# Fitting an antibody to a charged strand surface

A surface crowded with both acids and bases poses a tricky chemical problem. Burying a charged group strips away its water, so a binder has to offer a suitable partner in return while also covering the greasy side chains in between. Our target, a biotin attachment protein from Alphaproteobacteria, has just such a surface, and our binder is an antibody Fv.

Target sequence: MDIRIAEDFWAGRMLPEGIVERWIAEHGSQVEAGAPVAEVRIEDSLHEIIAPVSGRLVAYVAKNDIVEPGSVIGQIA

Starting design: VH: QVQLQQSGAELVRPGTSVKVSCKASGYTFTSQYMQWIKQRPGQGLEWIGVIDPSDGDTDYNANFKGKATLTADKSSSIVYMQLSSLTSDDSAVYFCAREGYGLSRVLEYWGQGTTLTVSS VL: DVVMTQTPLSLPVSLGDQASISCSSSQSVVSPNGFNYLHWYLQKPGQSPKLLIYKASNRASGVPDRFSGSGSGTYFTLKISRVEAEDLGVYFCSQSYFYAITFGGGTKLEIK

Predicted structure:
Amino acid sequence: MDIRIAEDFWAGRMLPEGIVERWIAEHGSQVEAGAPVAEVRIEDSLHEIIAPVSGRLVAYVAKNDIVEPGSVIGQIA
Amino acid sequence: QVQLQQSGAELVRPGTSVKVSCKASGYTFTSQYMQWIKQRPGQGLEWIGVIDPSDGDTDYNANFKGKATLTADKSSSIVYMQLSSLTSDDSAVYFCAREGYGLSRVLEYWGQGTTLTVSS
Amino acid sequence: DVVMTQTPLSLPVSLGDQASISCSSSQSVVSPNGFNYLHWYLQKPGQSPKLLIYKASNRASGVPDRFSGSGSGTYFTLKISRVEAEDLGVYFCSQSYFYAITFGGGTKLEIK
């Protein structure tokens, strides 16, 4: 199951860019559905990205990587 | 169990600098941000800034840029806050704080506080 | 900067009374994901703040169910259904939606 950044986090924003602030859960760890796994900063606000399902986190991006609406930042295996 | 142990009270003169420590235990030190909070007597809480101990990245409240400097020592699991050019406005209790499990920027774990008195 | 405004500044009560504390923010602290990034802390005399309520309405571990939080967007309320002696102290709201965390000025809950 892909971990995708919802496009509506950019509602009302002028720029289509965000920055990976951090991973809350470690790569390779077990996560539960609905738990926060990452944060993305869009302009001056922070957004928690949640696990869509339970499973093992596979991270595709690193802190400070640029993301945009619909980016896939990892998966739950 | 998560514990944050801060250094003891400081009495200092204006114009000097001071370094406050926060020793962390009971978790993986580099896996969590550390926040610093100021509280003047009888007043509210003010966010100073944050450090990522894994890489030393910091961010500061605009009011504390040039006043506070955060550093981390991974080998000892200690975060330091240095306050420079001290004035009476810097007299306060200072807390280090860490977020709760799975609760980004919700400050569940607090140090006991370090009282700083700047006496002219 | 997001300004957090608490009312009242002081709330004198008798033990067993209901108490209500308000917090407003100068900007909305709700994300498109629906979460309200508004939290409540209690600081007893001589102690560090302790987390009571996170994300508007969730009680932290060990917090009695007489504490409840509500609200959305820019206006939030903390209620204590029956005040006990251990509830006395200063209550702070805080927002974490914007990168720079900000706190309310505090509400002192004290005996009449």
């Amino acid at each position: 199951m892909d971990i995708r950044i919802a496009e509506d986090f950019w509602a009302g924003r002028m720029l289509p860019e965000g920055i990976v602030e951090r991973w809350i859960a470690e790569h390779g760890s077990q996560v539960e559905a609905g738990a926060p796994v990452a944060e993305v900063r869009i302009e001056d606000s922070l957004h928690e990205i949640i696990a869509p399902v339970s499973g093992r986190l596979v991270a595709y991006v690193a802190k400070n990587d640029i993301v945009e609406p619909g980016s896939v930042i990892g998966q739950i295996a | 169990q998560v514990q944050l142990q801060q250094s003891g009270a400081e009495l200092v003169r204006p114009g000097t600098s001071v370094k406050v420590s926060c020793k962390a235990s009971g978790y993986t030190f580099t896996s969590q941000y550390m926040q610093w909070i100021k509280q003047r007597p009888g007043q509210g809480l003010e966010w100073i800034g944050v450090i990522d101990p894994s890489d030393g990245d910091t961010d500061y409240n605009a009011n504390f840029k040039g006043k506070a400097t955060l550093t981390a020592d991974k080998s000892s699991s200690i975060v330091y806050m240095q306050l420079s050019s001290l004035t009476s406005d810097d007299s306060a209790v200072y807390f280090c704080a860490r977020e709760g499990y799975g609760l980004s920027r919700v400050l569940e774990y607090w140090g006991q506080g370090t009282t700083l008195t700047v006496s002219s | 900067d997001v300004v957090m405004t608490q009312t009242p500044l002081s709330l004198p009560v008798s033990l067993g009374d209901q108490a209500s504390i308000s917090c407003s923010s100068s900007q909305s602290v709700v994300s498109p994901n629906g979460f309200n990034y508004l939290h409540w802390y209690l600081q007893k005399p001589g102690q560090s703040p302790k987390l009571l309520i996170y994300k508007a309405s969730n009680r932290a571990s060990g917090v009695p169910d007489r504490f409840s939080g509500s609200g959305s967007g820019t206006y939030f309320t903390l209620k204590i259904s029956r005040v006990e002696a251990e509830d006395l102290g200063v209550y702070f709201c805080s927002q974490s939606y914007f990168y720079a965390i900000t706190f309310g000025g505090g509400t002192k809950l004290e005996i009449k």

Heavy and light chain residues carry the prefixes H: and L:, and target residues have none. Numbering runs sequentially along each chain, without an antibody scheme. All structures and outcomes here are computed predictions, plausible but not verified by experiment.

The site lies mostly on strands, where E21, R22, E39, R41, H47 and E48 mix with nonpolar L46 and I50. D44 and K63 sit in loops, and D8 and F9 in a helix. Each design is built on the best one so far, the baseline, and compared with it.

## Design 1: H:S104

We begin with S to N at position 104 in CDR-H3, and predicted affinity falls sharply. The serine hydroxyl hydrogen-bonds to both R22 and E39. With asparagine, no reliable binding pose emerges, so the new contacts are unknown. The bulkier amide may not fit between these opposite charges.

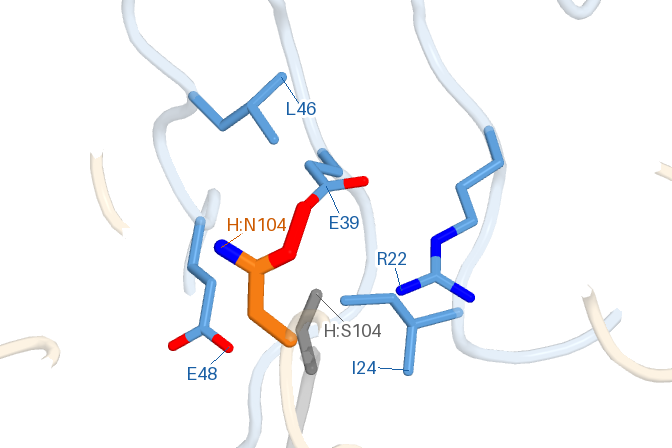
S to N at H:104 near R22, E39 and E48, with the old side chain gray, the new one orange and target residues blue. Here and below, any dashes link polar atoms that lie close in one sampled model; the discussion ignores those that don't recur across predictions.

## Design 2: H:E99

E to D at position 99 in CDR-H3 is predicted to be a strongly affinity-reducing change. The glutamate forms a salt bridge with R22, and the variant's placement on the target is uncertain. Aspartate keeps the charge but is one carbon shorter, so it may not reach the arginine.

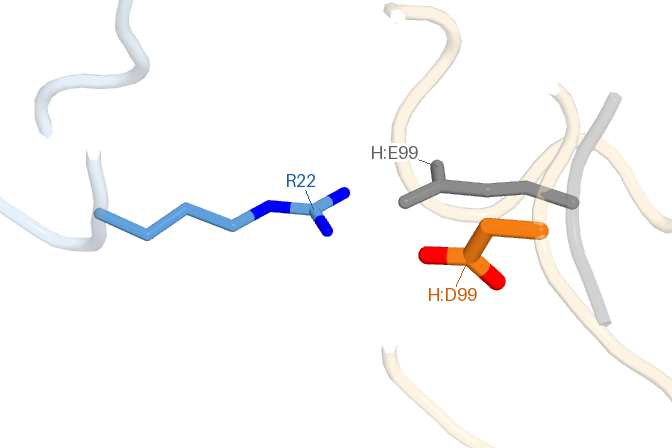
E to D at H:99 beside R22, with the variant laid onto the earlier design's pose.

## Design 3: L:Y97

With Y to E at position 97 in CDR-L3, the binder likely ranks above the baseline. The tyrosine lies against S45 and H47 while its backbone hydrogen-bonds with that of L46. Glutamate keeps the backbone link and trades the ring contacts for a hydrogen bond to H47, a plausible source of the gain. Nearby, L:N33 shifts from F9 to I50. This becomes the baseline.

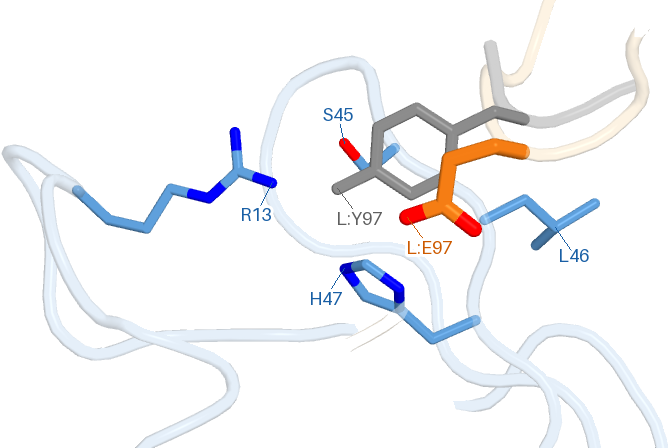
Y to E at L:97, with S45, L46 and H47.

## Design 4: L:F35

CDR-L1 is modified through F to S at position 35, and modelled affinity drops. The phenyl ring rests on I50, whereas serine makes no lasting contact with the target. A small hydroxyl is probably a poor replacement for that nonpolar cover.

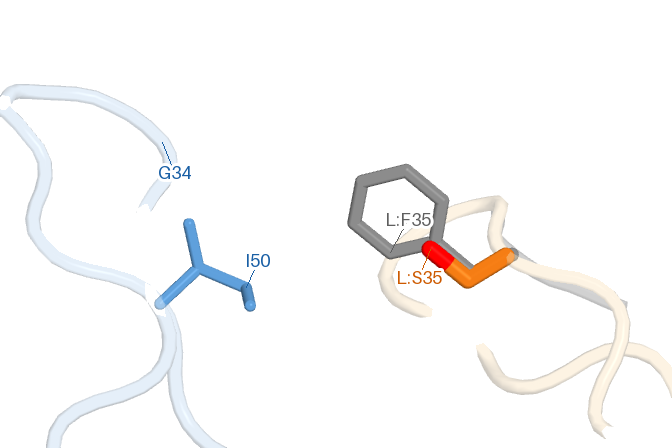
F to S at L:35, with G34 and I50.

## Design 5: L:Y99

Y to D at position 99 in CDR-L3 is computed to be affinity-reducing. The tyrosine touches R41 and makes a backbone hydrogen bond with D44. Aspartate keeps both, forms a salt bridge with R41 and sits against D44 and L46. H:R105 also gains a salt bridge with E39.

The added contacts do not explain the loss. One possibility is that a carboxylate is costly to bury between acidic D44 and greasy L46.

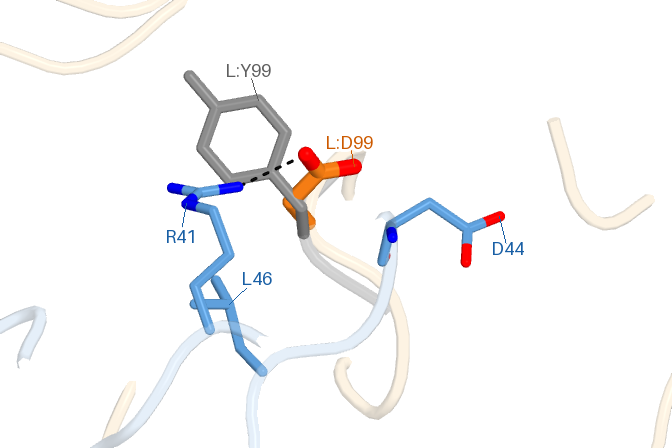
Y to D at L:99, with R41, D44 and L46.

## Design 6: L:F98

With F to Y at position 98 in CDR-L3, the binder likely ranks alongside the baseline. Either ring leans on D44, and the added hydroxyl finds no partner on the target. The baseline keeps phenylalanine.

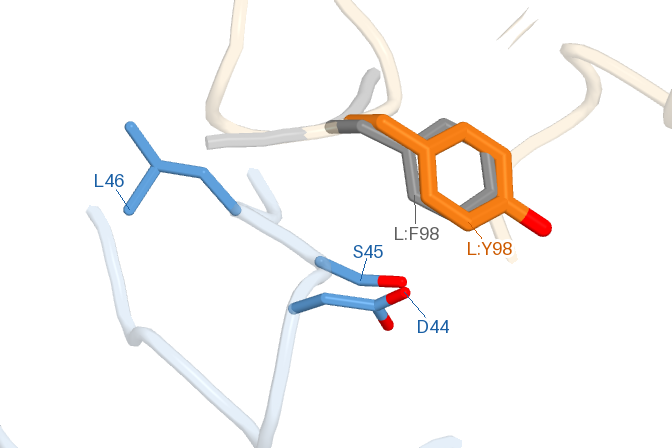
F to Y at L:98, with D44, S45 and L46.

## Design 7: H:D57 and H:D59

CDR-H2 takes two mutations, D to E at position 57 and D to E at position 59, and predicted affinity rises. H:E57 retains the salt bridge with K63 and adds a hydrogen bond to N64. H:D59 only grazes R41 in the baseline, while H:E59 forms a salt bridge with it. L:Y99 also picks up contact with E21, including a hydrogen bond.

Longer acids seem to reach their partners better here, though neither mutation can be credited alone. Both carry forward.

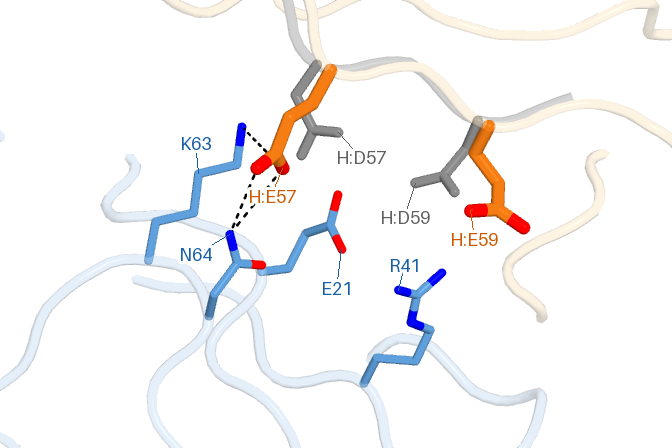
D to E at H:57 and H:59, with R41, K63 and N64.

## Design 8: L:P32 and L:Y99

Pairing P to V at position 32 in CDR-L1 with Y to Q at position 99 in CDR-L3 gives a large predicted loss of affinity. Proline nestles against D8, F9 and H47, and valine loses H47. Glutamine keeps the backbone bond with D44 but gives up tyrosine's contacts with E21, R41 and L46. The H:E59 bridge to R41 and the L:E97 bond to H47 also vanish, although H:R105 gains E39. Either mutation could be responsible.

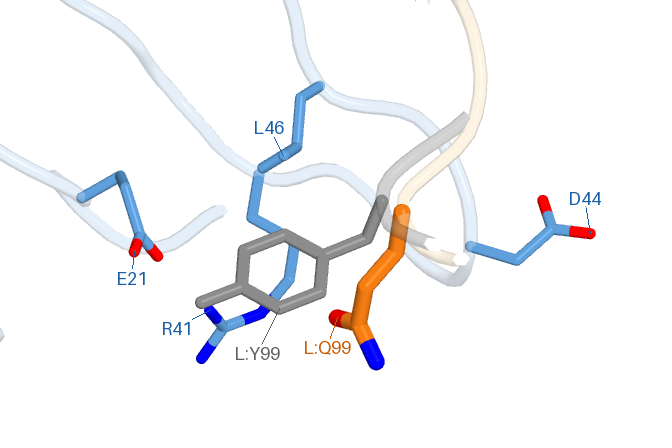
Y to Q at L:99, with E21, R41, D44 and L46.

## Design 9: L:P32 and L:Y99

With P to L at position 32 and Y to S at position 99 of the light chain, the binder likely ranks far below the baseline. Leucine touches F9 and H47, adding a backbone hydrogen bond to the latter, but loses D8. Serine hydrogen-bonds to R41 and retains the D44 and L46 contacts, but loses E21. L:N33 slips off I50, and H:R105 again pairs with E39. The new polar contacts seem not to compensate, and the two mutations cannot be separated.

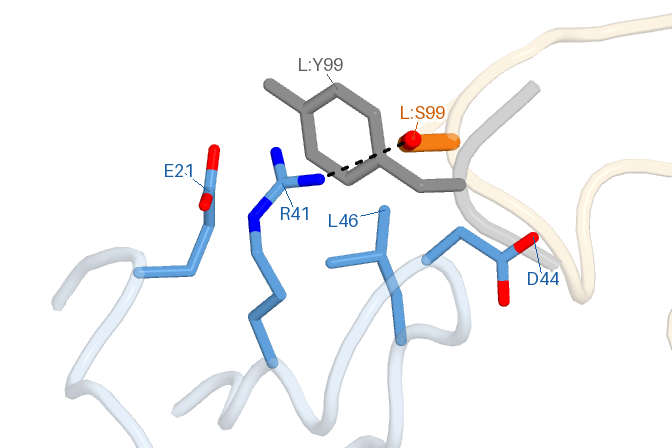
Y to S at L:99, with E21, R41, D44 and L46.

## Design 10: L:F35

Through F to I at position 35 in CDR-L1, the binder's computed affinity declines. Isoleucine still touches I50, while elsewhere L:Y99 no longer lies against E21. Since serine also fares worse here, being nonpolar appears insufficient, and the ring's broad, flat face may be what matters.

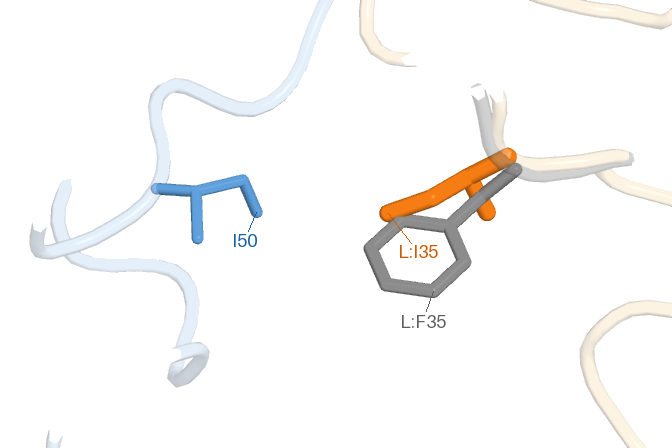
F to I at L:35, beside I50.

## Design 11: L:Y99

Y to V at position 99 in CDR-L3 is predicted to be affinity-enhancing. Valine gives up E21 but fits against R41, D44 and L46, keeping the backbone bond with D44. H:R105 gains its salt bridge with E39, but that also appears in designs 5, 8 and 9, so it cannot be the whole explanation.

Aspartate touches the same residues and fares worse than tyrosine, which suggests that this spot prefers a compact, nonpolar side chain. Valine joins the baseline.

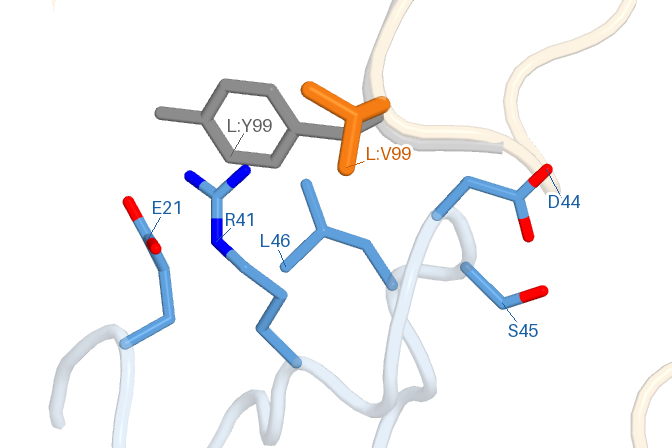
Y to V at L:99, with E21, R41, D44 and L46.

## Design 12: H:Y33

With Y to W at position 33 in CDR-H1, the binder likely ranks far below the baseline. Both rings lie against E21 and R22, but only tyrosine hydrogen-bonds to the side chain and backbone of E21. The larger indole apparently cannot stand in for a well-placed hydroxyl.

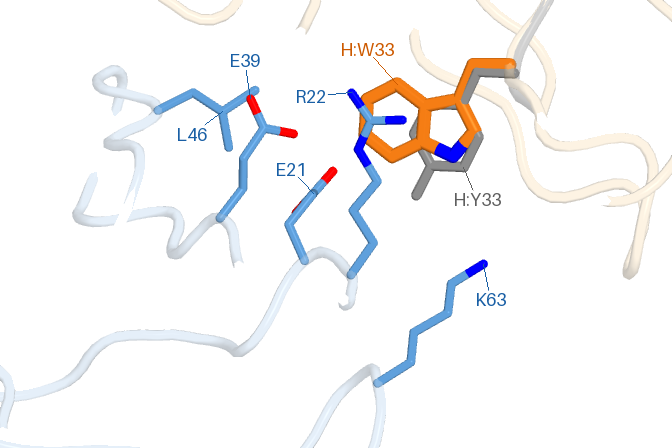
Y to W at H:33, with E21 and R22.

## Design 13: L:P32 and L:E97

The light chain is modified through P to R at position 32 and E to L at position 97, and predicted affinity falls steeply. Arginine loses D8 but stays against F9 and H47, with a hydrogen bond to each. Leucine keeps the backbone link to L46 and loses the bond to H47. L:S31 also lets go of H47, L:N33 leaves I50, and L:V99 loosens against D44. Disruption around H47 is a plausible cause, but we cannot assign it to one mutation.

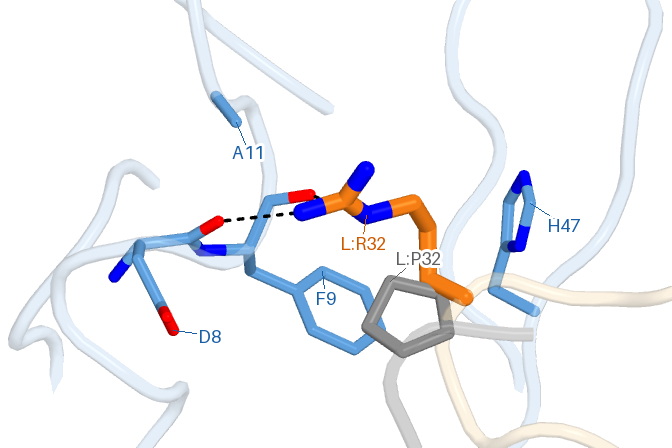
P to R at L:32, with D8, F9 and H47.

## Design 14: L:V99

V to I at position 99 in CDR-L3 is modelled as affinity-neutral. Isoleucine makes the same contacts with R41, D44 and L46, including the backbone bond. There seems to be room for the extra carbon but no reward for it, so valine stays.

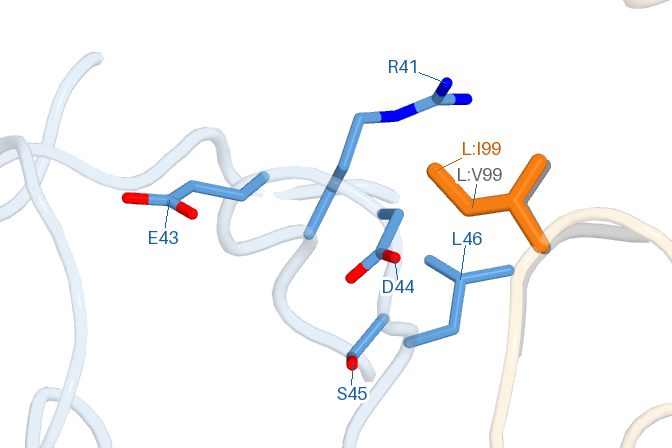
V to I at L:99, with R41, D44 and L46.

## Design 15: L:P32

With P to G at position 32 in CDR-L1, the binder likely ranks below the baseline. Glycine makes a backbone hydrogen bond to H47 but loses the proline ring's fit against D8, F9 and H47. L:N33 loses I50 and L:E97 its bond to H47, though H:S104 gains a bond to E48. Proline probably both fills space and holds the loop in shape for its neighbors.

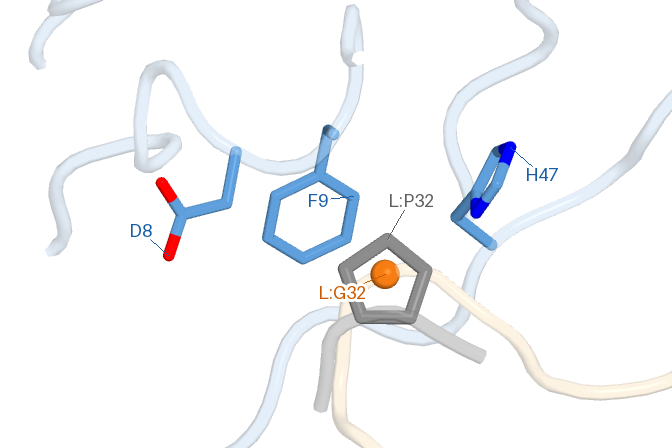
P to G at L:32, with D8, F9 and H47.

## Design 16: L:N33 and L:S96

Next come N to S at position 33 in CDR-L1 and S to A at position 96 in CDR-L3, and expected affinity drops a long way. In the baseline, L:N33 hydrogen-bonds to the E48 backbone and touches I50, while L:S96 only brushes L46. The variant has no dependable pose. Losing asparagine's contacts could explain this, but the serine might also support its own loop.

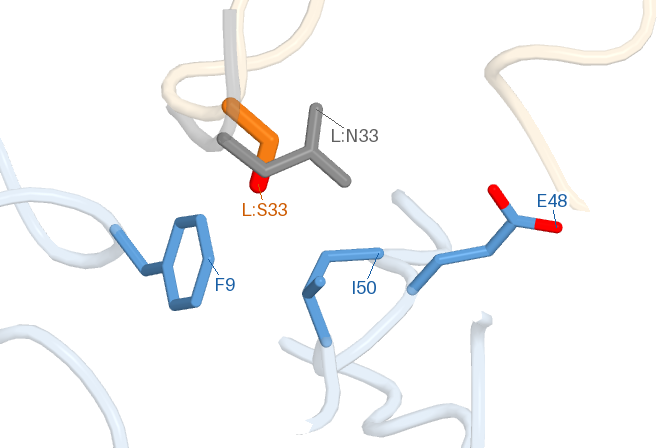
N to S at L:33, with F9, E48 and I50.

## Design 17: L:E97

E to I at position 97 in CDR-L3 is predicted to be affinity-reducing. The backbone bond with L46 survives, but isoleucine cannot hydrogen-bond to H47. L:P32 also loses H47, and L:N33 loses I50. Together with design 3, this suggests that the position favors a polar partner for the histidine.

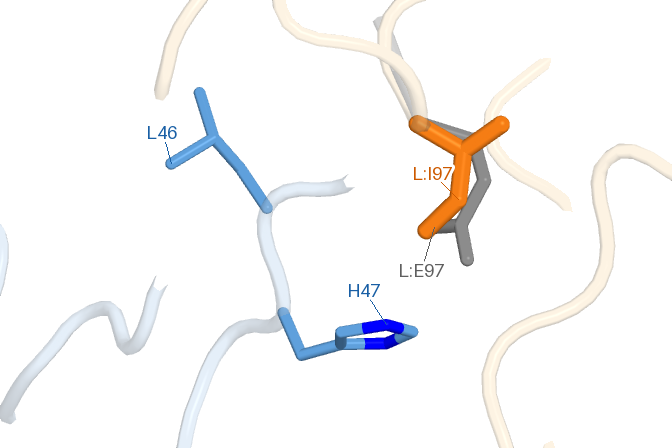
E to I at L:97, with L46 and H47.

## What this target wants

Design 11 is the best overall, with a confidently modelled interface and much stronger predicted binding than the start. It carries D to E at H:57 and H:59, Y to E at L:97, and Y to V at L:99.

Final design: VH: QVQLQQSGAELVRPGTSVKVSCKASGYTFTSQYMQWIKQRPGQGLEWIGVIDPSDGETEYNANFKGKATLTADKSSSIVYMQLSSLTSDDSAVYFCAREGYGLSRVLEYWGQGTTLTVSS VL: DVVMTQTPLSLPVSLGDQASISCSSSQSVVSPNGFNYLHWYLQKPGQSPKLLIYKASNRASGVPDRFSGSGSGTYFTLKISRVEAEDLGVYFCSQSEFVAITFGGGTKLEIK

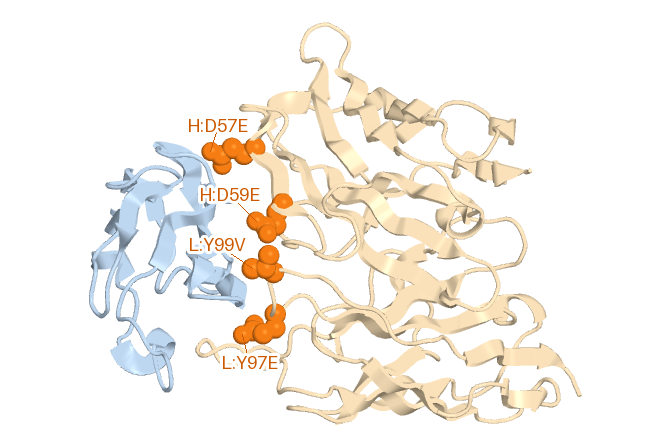
The final complex, with the target pale blue, the binder pale orange and side chains that differ from the start as orange spheres.

On the heavy chain, the predictions favor polar groups of the right length. H:E99 pairs with R22, and the glutamates at H:57 and H:59, tested only together, reach K63, N64 and R41. The hydroxyls of H:Y33 and H:S104 serve E21 and the R22/E39 pair, respectively. The model also pairs H:D52 and H:D55 with K63, H:R105 with E39, and L:K55 and L:Y37 with E48, though none of these is varied.

On the light chain, CDR-L3 forms backbone bonds with D44 and L46. The predictions favor glutamate at L:97 for H47 and valine or isoleucine at L:99, while L:98 accepts phenylalanine or tyrosine. In CDR-L1, they favor proline at L:32 against the helix and phenylalanine at L:35 over I50, with less direct support for keeping L:N33.

The predictions argue against shortening H:E99, enlarging H:S104 or H:Y33, removing the rings at L:32 and L:35, or making L:97 greasy. They also disfavor aspartate at L:99, where even a new salt bridge comes with weaker modelled binding.